The binder, a nanobody, covered a mostly helical surface of an ABM domain-containing protein from Streptomycetaceae. Charged side chains lay among hydrophobic ones there, with a proline-rich loop alongside. All structures and binding outcomes here were computed rather than measured, and may be mistaken.

Target sequence: MAIFMHASLPGVTTAQYDALNAELQALPGDTYAGCLTHVCVPSASGLEVFDLWESQQAMDDFFARMMPVAERQNMTPSGEPPTVSEVHHHWMAGG

Starting nanobody: QVQLVESGGGMVQPGGSLRLSCAASGFDLGYYFMSWVRRAPGKGPEWVSTIRFLSGTTSYADSVKGRFTISRDNAKNTLYLQMNSLKPEDTALYYCARLVKTGDKLEPDHWGQGTQVTVSS

Predicted structure:
Amino acid sequence: MAIFMHASLPGVTTAQYDALNAELQALPGDTYAGCLTHVCVPSASGLEVFDLWESQQAMDDFFARMMPVAERQNMTPSGEPPTVSEVHHHWMAGG
Amino acid sequence: QVQLVESGGGMVQPGGSLRLSCAASGFDLGYYFMSWVRRAPGKGPEWVSTIRFLSGTTSYADSVKGRFTISRDNAKNTLYLQMNSLKPEDTALYYCARLVKTGDKLEPDHWGQGTQVTVSS
Repeated sequence: MAIFMHASLPGVTTAQYDALNAELQALPGDTYAGCLTHVCVPSASGLEVFDLWESQQAMDDFFARMMPVAERQNMTPSGEPPTVSEVHHHWMAGG
Repeated sequence: QVQLVESGGGMVQPGGSLRLSCAASGFDLGYYFMSWVRRAPGKGPEWVSTIRFLSGTTSYADSVKGRFTISRDNAKNTLYLQMNSLKPEDTALYYCARLVKTGDKLEPDHWGQGTQVTVSS
């Protein structure tokens, strides 16, 4: 079952986000396995992340890969936990 | 500074129950896969149960299914293992572990010192 995730990253800058993603992309294997769409936008308090995942398992597996990297970069979670919704329908124009 | 401290072990007769606790500090255990692992005398480590980040989906070794229940209380930053219908073969040192994923493998990166469970008449 596909899921939609929203996470707020208060106090996180685009430079910090880019550094995290650079290291995640350098990990062996397919770090983002099961991610269908990823969007990161600036907000007044930091960043907002919106993901579409093939399954809850794919998202959980990604967090298990991402969290030790985030810890090493001093990006431990703060604020509200991510929210997750079951997806009724998704599609992309042109594809 | 990541610490895991297990407690709640003891001696119990076959058929009895115990509830193990694992107090976490230095991190928020709700953001990690957490696991119980046991080591019986003279044996290597045996995986018992895992609870997943976010979904809270649980899994169990076949030897404990239906008897053991893993849970957590994120407000108390504590992991639990409810053990019912205990058998002598459940006698072991029980460890709480925090898991991370390296490639395709889910592996512990921190453990506690363990709490002893002894099931005997």

Numbering is sequential along each chain, with no antibody scheme. Each round made one replacement in the nanobody and compared it with the working design, the best up to that point.

## Round 1: R98->Y

With R98->Y in CDR3, predicted binding was far weaker. Arginine had formed a salt bridge with the target's E71, whereas the tyrosine variant could not be placed with confidence. Losing the charge pairing was a plausible cause, and R98 stayed.

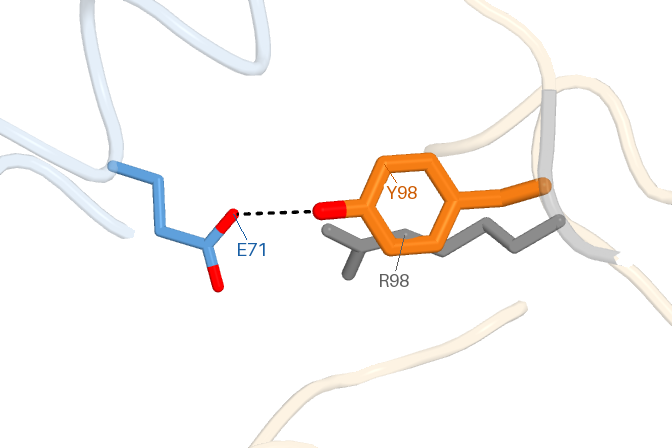
R98->Y is shown near the target's E71, with the old side chain gray, the new one orange and the target blue. Each close-up shows one of several predicted models, with close polar atoms joined by dashes; a bond that most other predictions lack is treated as absent in the text.

## Round 2: Y32->W

Y32->W in CDR1 came out far ahead in the prediction and entered the working design. Tyrosine had rested on the target's M67 and hydrogen-bonded to E71. Tryptophan lay across M67, P68 and E71, and its broader ring apparently outweighed both the lost hydrogen bond and a new like-charge approach of the binder's D109 to E71.

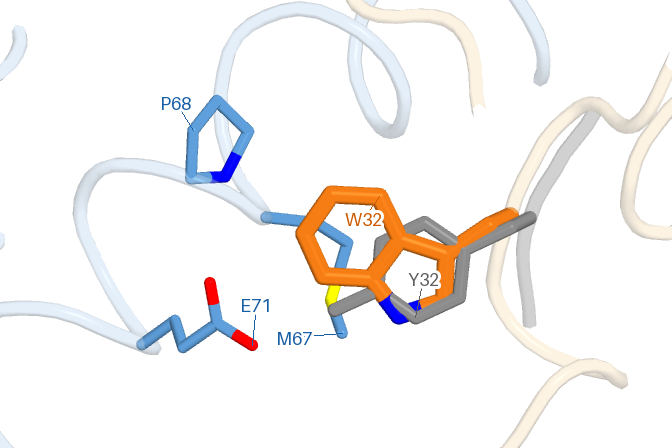
Y32->W is shown with the target's M67, P68 and E71.

## Round 3: E107->T

E107->T in CDR3 left predicted binding about the same. Neither side chain made lasting contact with the target, which probably explained why removing the charge mattered little. The working design kept E107.

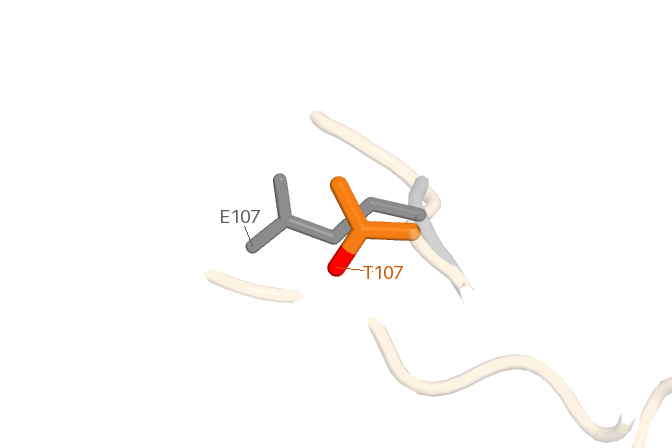
E107->T is shown with no target residue near enough to draw.

## Round 4: Y31->G

Y31->G in CDR1 was computed to be highly unfavorable and was dropped. The tyrosine had leaned against the target's M67 and P77, spanning helix and loop. Glycine only grazed M67, so a side chain seemed necessary to fill this space.

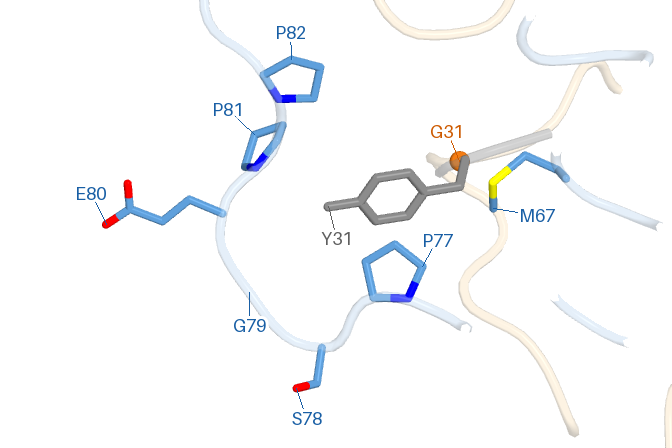
Y31->G is shown with the target's M67 and the loop from P77 to P82.

## Round 5: R52->Y

R52->Y in CDR2 made the nanobody less likely to bind, by the model. Arginine had formed salt bridges with the target's D60 and D61 and a hydrogen bond to the Q57 backbone. Tyrosine merely brushed Q57 and D60, and the binder's S55 lost its hydrogen bond to D60. A neutral ring seemed poorly matched to this acidic patch, and R52 stayed.

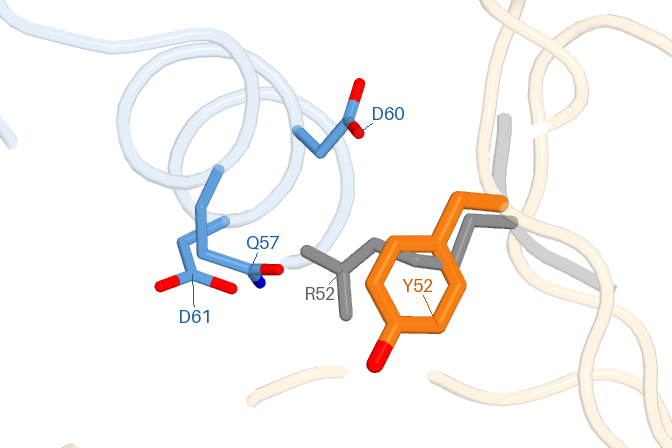
R52->Y is shown with the target's Q57, D60 and D61.

## Round 6: G26->H

G26->H in CDR1 came out roughly level in the prediction and was not kept. Glycine had scarcely reached the target's E71, and histidine found no stable partner, suggesting a position at the margin of the interface.

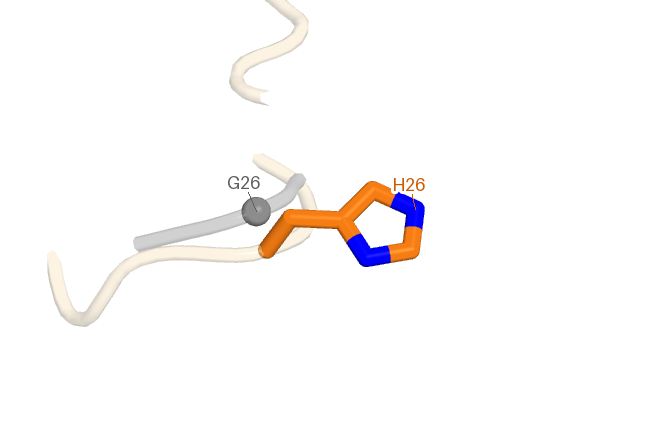
G26->H is shown with no target residue within drawing range.

## Round 7: W32->V

Predicted binding was much weaker after W32->V. Tryptophan had covered the target's M67, P68 and E71, but the valine variant gave no reliable bound arrangement to inspect. Its short, branched side chain presumably could not span the same surface. W32 remained.

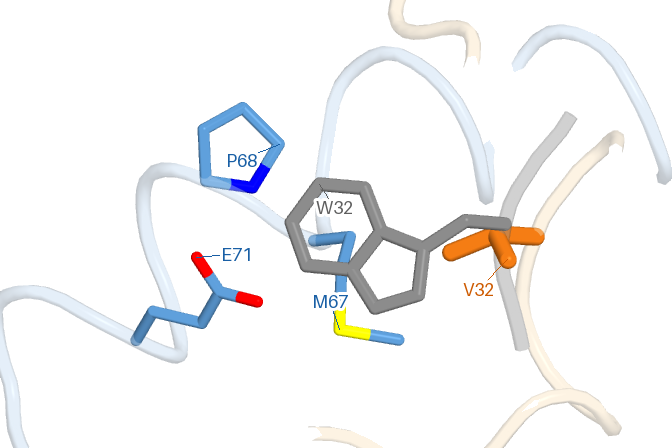
W32->V is shown with the target's M67, P68 and E71.

## Round 8: F33->W

F33->W in CDR1 was computed to be favorable and was carried forward. Both rings sat against the target's D60 and A64, but tryptophan also hydrogen-bonded to the D60 backbone. Its ring NH, a donor that phenylalanine lacks, may have supplied the gain. Nearby, the binder's L54 reached the target's M5, while the binder's R52 gave up its salt bridge to D61 and moved its hydrogen bond from the backbone of Q57 to the side chain.

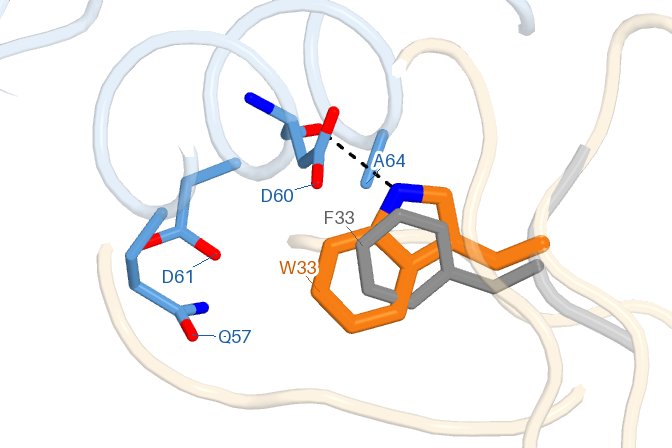
F33->W is shown with the target's Q57, D60, D61 and A64.

## Round 9: W32->Y

The reversion W32->Y, now beside W33, fell far behind in the prediction. Tyrosine still met the target's M67 and recovered its hydrogen bond to E71, but lost the packing against P68 and E71. Coverage again seemed worth more than that bond, and W32 stayed.

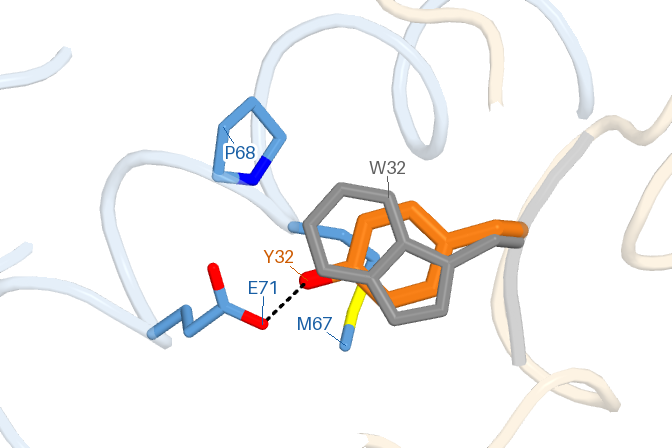
W32->Y is shown with the target's M67, P68 and E71.

## Round 10: R52->G

By the model, R52->G left the nanobody far less likely to bind. The hydrogen bond to the target's Q57 and the salt bridge to D60 vanished, leaving only a faint touch on D60. The binder's L54 also lost contacts with the target's M5, M59 and D60. Extra packing by the binder's Y31 apparently could not compensate, and the replacement was discarded.

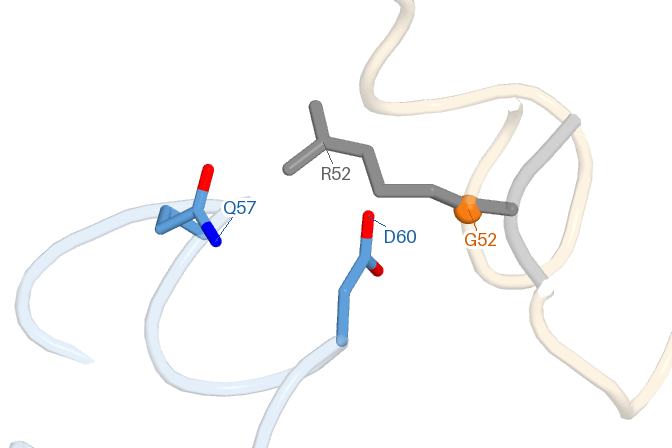
R52->G is shown with the target's Q57 and D60.

## Round 11: W33->N

W33->N made predicted binding much weaker. Asparagine hardly reached the target's A64 and kept neither the packing nor the backbone hydrogen bond at D60. The binder's L54 also lost its hold on the target's M5, D60 and F63. Asparagine can donate hydrogen bonds, but was probably too short here. W33 was retained.

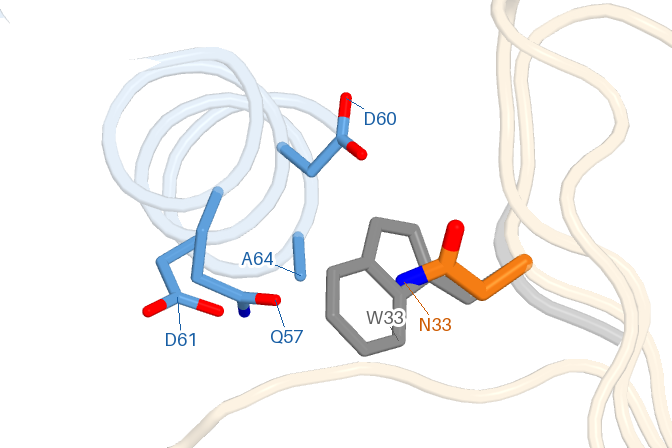
W33->N is shown with the target's Q57, D60, D61 and A64.

## Round 12: R52->K

R52->K came out behind in the prediction and was set aside. Lysine preserved the hydrogen bond to the target's Q57 and still lay against D60, but formed no salt bridge. Positive charge alone thus seemed insufficient, perhaps because arginine's longer reach and flat guanidinium group met the carboxylate better.

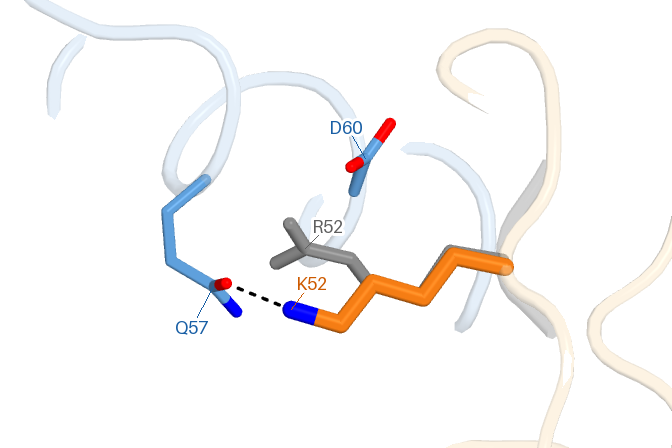
R52->K is shown with the target's Q57 and D60.

## Round 13: F27->L

F27->L in CDR1 was computed to be unfavorable, so F27 stayed. Phenylalanine had only skimmed the target's E71 and leucine made no steady contact, which explained little. An indirect effect on loop shape was possible, since the binder's L54 lost the target's M5 and F63 while its Y31 and F53 gained contacts with the proline-rich loop.

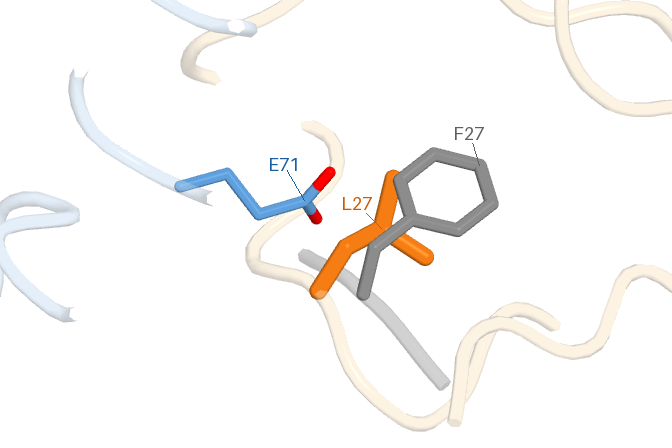
F27->L is shown with the target's E71.

## Round 14: V100->K

Predicted binding was weaker with V100->K in CDR3. Both side chains rested on the target's P68, so the contacts offered no clear reason. Placing a flexible, charged residue against a nonpolar ring may have carried a cost. The working design kept V100.

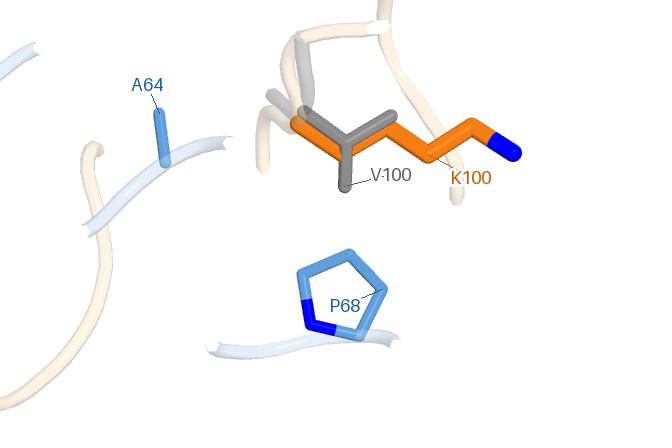
V100->K is shown with the target's A64 and P68.

## Round 15: W33->V

W33->V finished far behind in the prediction and was dropped. Where tryptophan had engaged the target's D60 and A64, valine made no persistent contact, and the binder's L54 lost the same contacts as with asparagine. Small polar and small nonpolar residues had now both fared poorly, suggesting a need for a large ring.

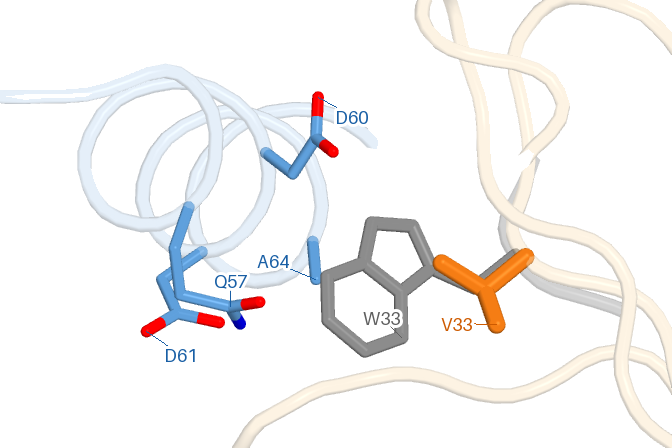
W33->V is shown with the target's Q57, D60, D61 and A64.

## Round 16: L54->P

L54->P in CDR2 made the nanobody more likely to bind, by the model, and joined the working design. Proline kept leucine's contacts with the target's M59, F63 and P82, gave up M5 and V84, and exchanged a backbone hydrogen bond to D60 for packing. The binder's Y31 gained a hydrogen bond to the target's G79 backbone, and the binder's F53 regained P82. Proline restricts backbone motion, so it may have held CDR2 in a suitable shape.

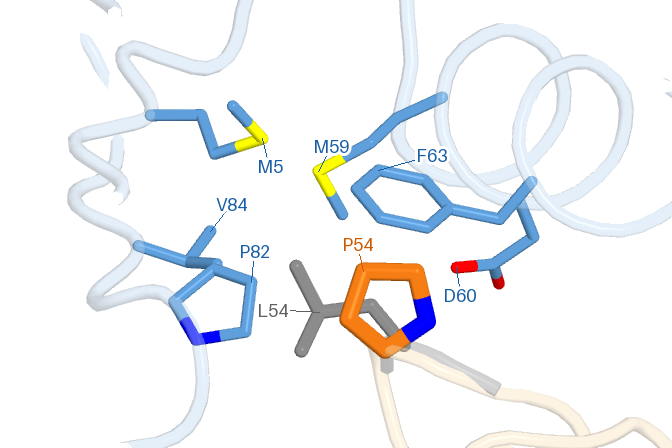
L54->P is shown with the target's M5, M59, D60, F63, P82 and V84.

## Round 17: W32->V

W32->V, repeated with W33 and P54 in place, was computed to be unfavorable. This time valine could be placed, touching the target's M67 but missing P68 and E71. The binder's R98 also settled against M67, apparently without making up for the missing ring. W32 stayed.

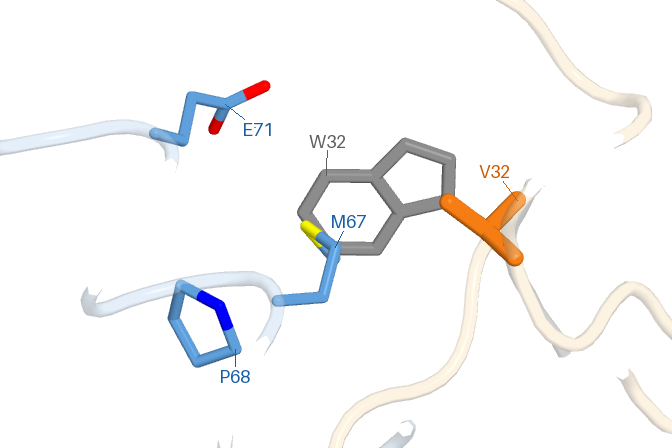
W32->V is shown with the target's M67, P68 and E71.

## Round 18: W32->Y

W32->Y gave weaker predicted binding alongside P54 and was not adopted. Tyrosine again contacted the target's M67 and hydrogen-bonded to E71 without covering P68. The binder's D109 no longer sat near the like charge of E71, but that relief seemed to matter less than tryptophan's wider packing.

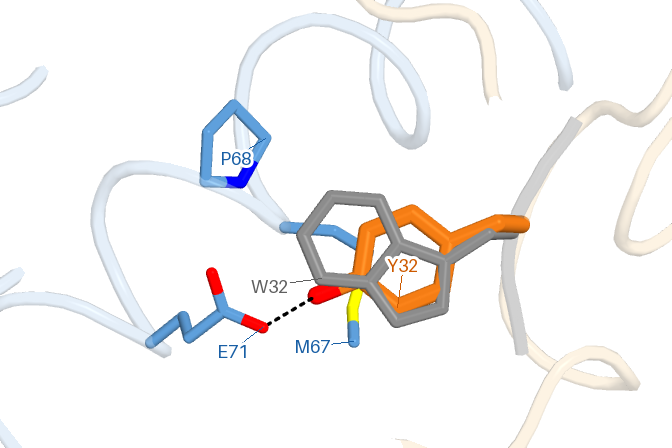
W32->Y is shown with the target's M67, P68 and E71.

## Round 19: T57->V

The binder's T57->V, in CDR2, was computed to be about neutral. Threonine had hydrogen-bonded to the target's Q56, which the similarly shaped valine, lacking a hydroxyl, only brushed. That bond appeared to contribute little, and the working design was unchanged.

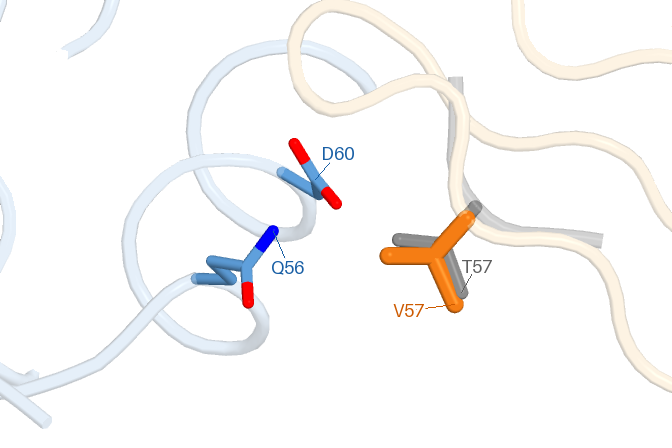
T57->V is shown with the target's Q56 and D60.

## The final design

The best design overall carried Y32->W, F33->W and L54->P. Its predicted binding was far stronger than that of the starting nanobody, and its interface was modelled with confidence.

Final sequence: QVQLVESGGGMVQPGGSLRLSCAASGFDLGYWWMSWVRRAPGKGPEWVSTIRFPSGTTSYADSVKGRFTISRDNAKNTLYLQMNSLKPEDTALYYCARLVKTGDKLEPDHWGQGTQVTVSS

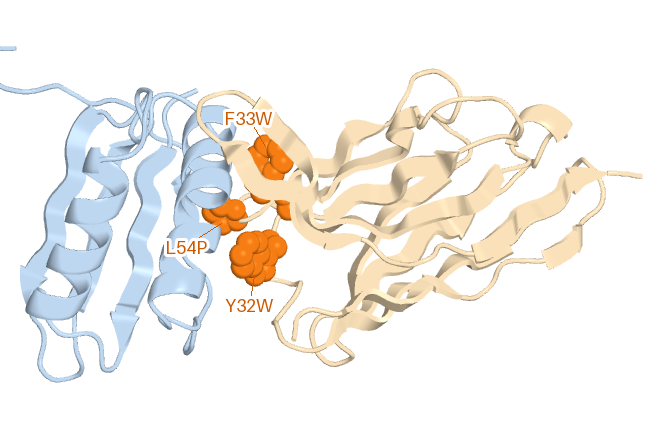
The whole final complex is shown with the target pale blue, the binder pale orange and the side chains changed from the start as orange spheres.

Against this target, the predictions favored large aromatic side chains in CDR1. Tryptophan at binder position 32 covered the target's M67, P68 and E71, while tryptophan at 33 combined packing on D60 and A64 with a hydrogen bond to the target backbone. The binder's Y31 extended the interface onto the proline-rich loop.

They also favored arginine opposite the target's acids, with the binder's R52 facing D60 and R98 facing E71, although only tyrosine was tried as an alternative at 98. Proline was preferred to leucine at binder position 54, against the target's M59, F63 and P82, and valine to lysine at 100, against P68.

Binder positions 26, 57 and 107 each tolerated the one replacement tried. The changes to avoid, by the model, were shrinking the rings at 31, 32 or 33, exchanging F27 for leucine, putting lysine at 100, and giving up either arginine, even for lysine at 52.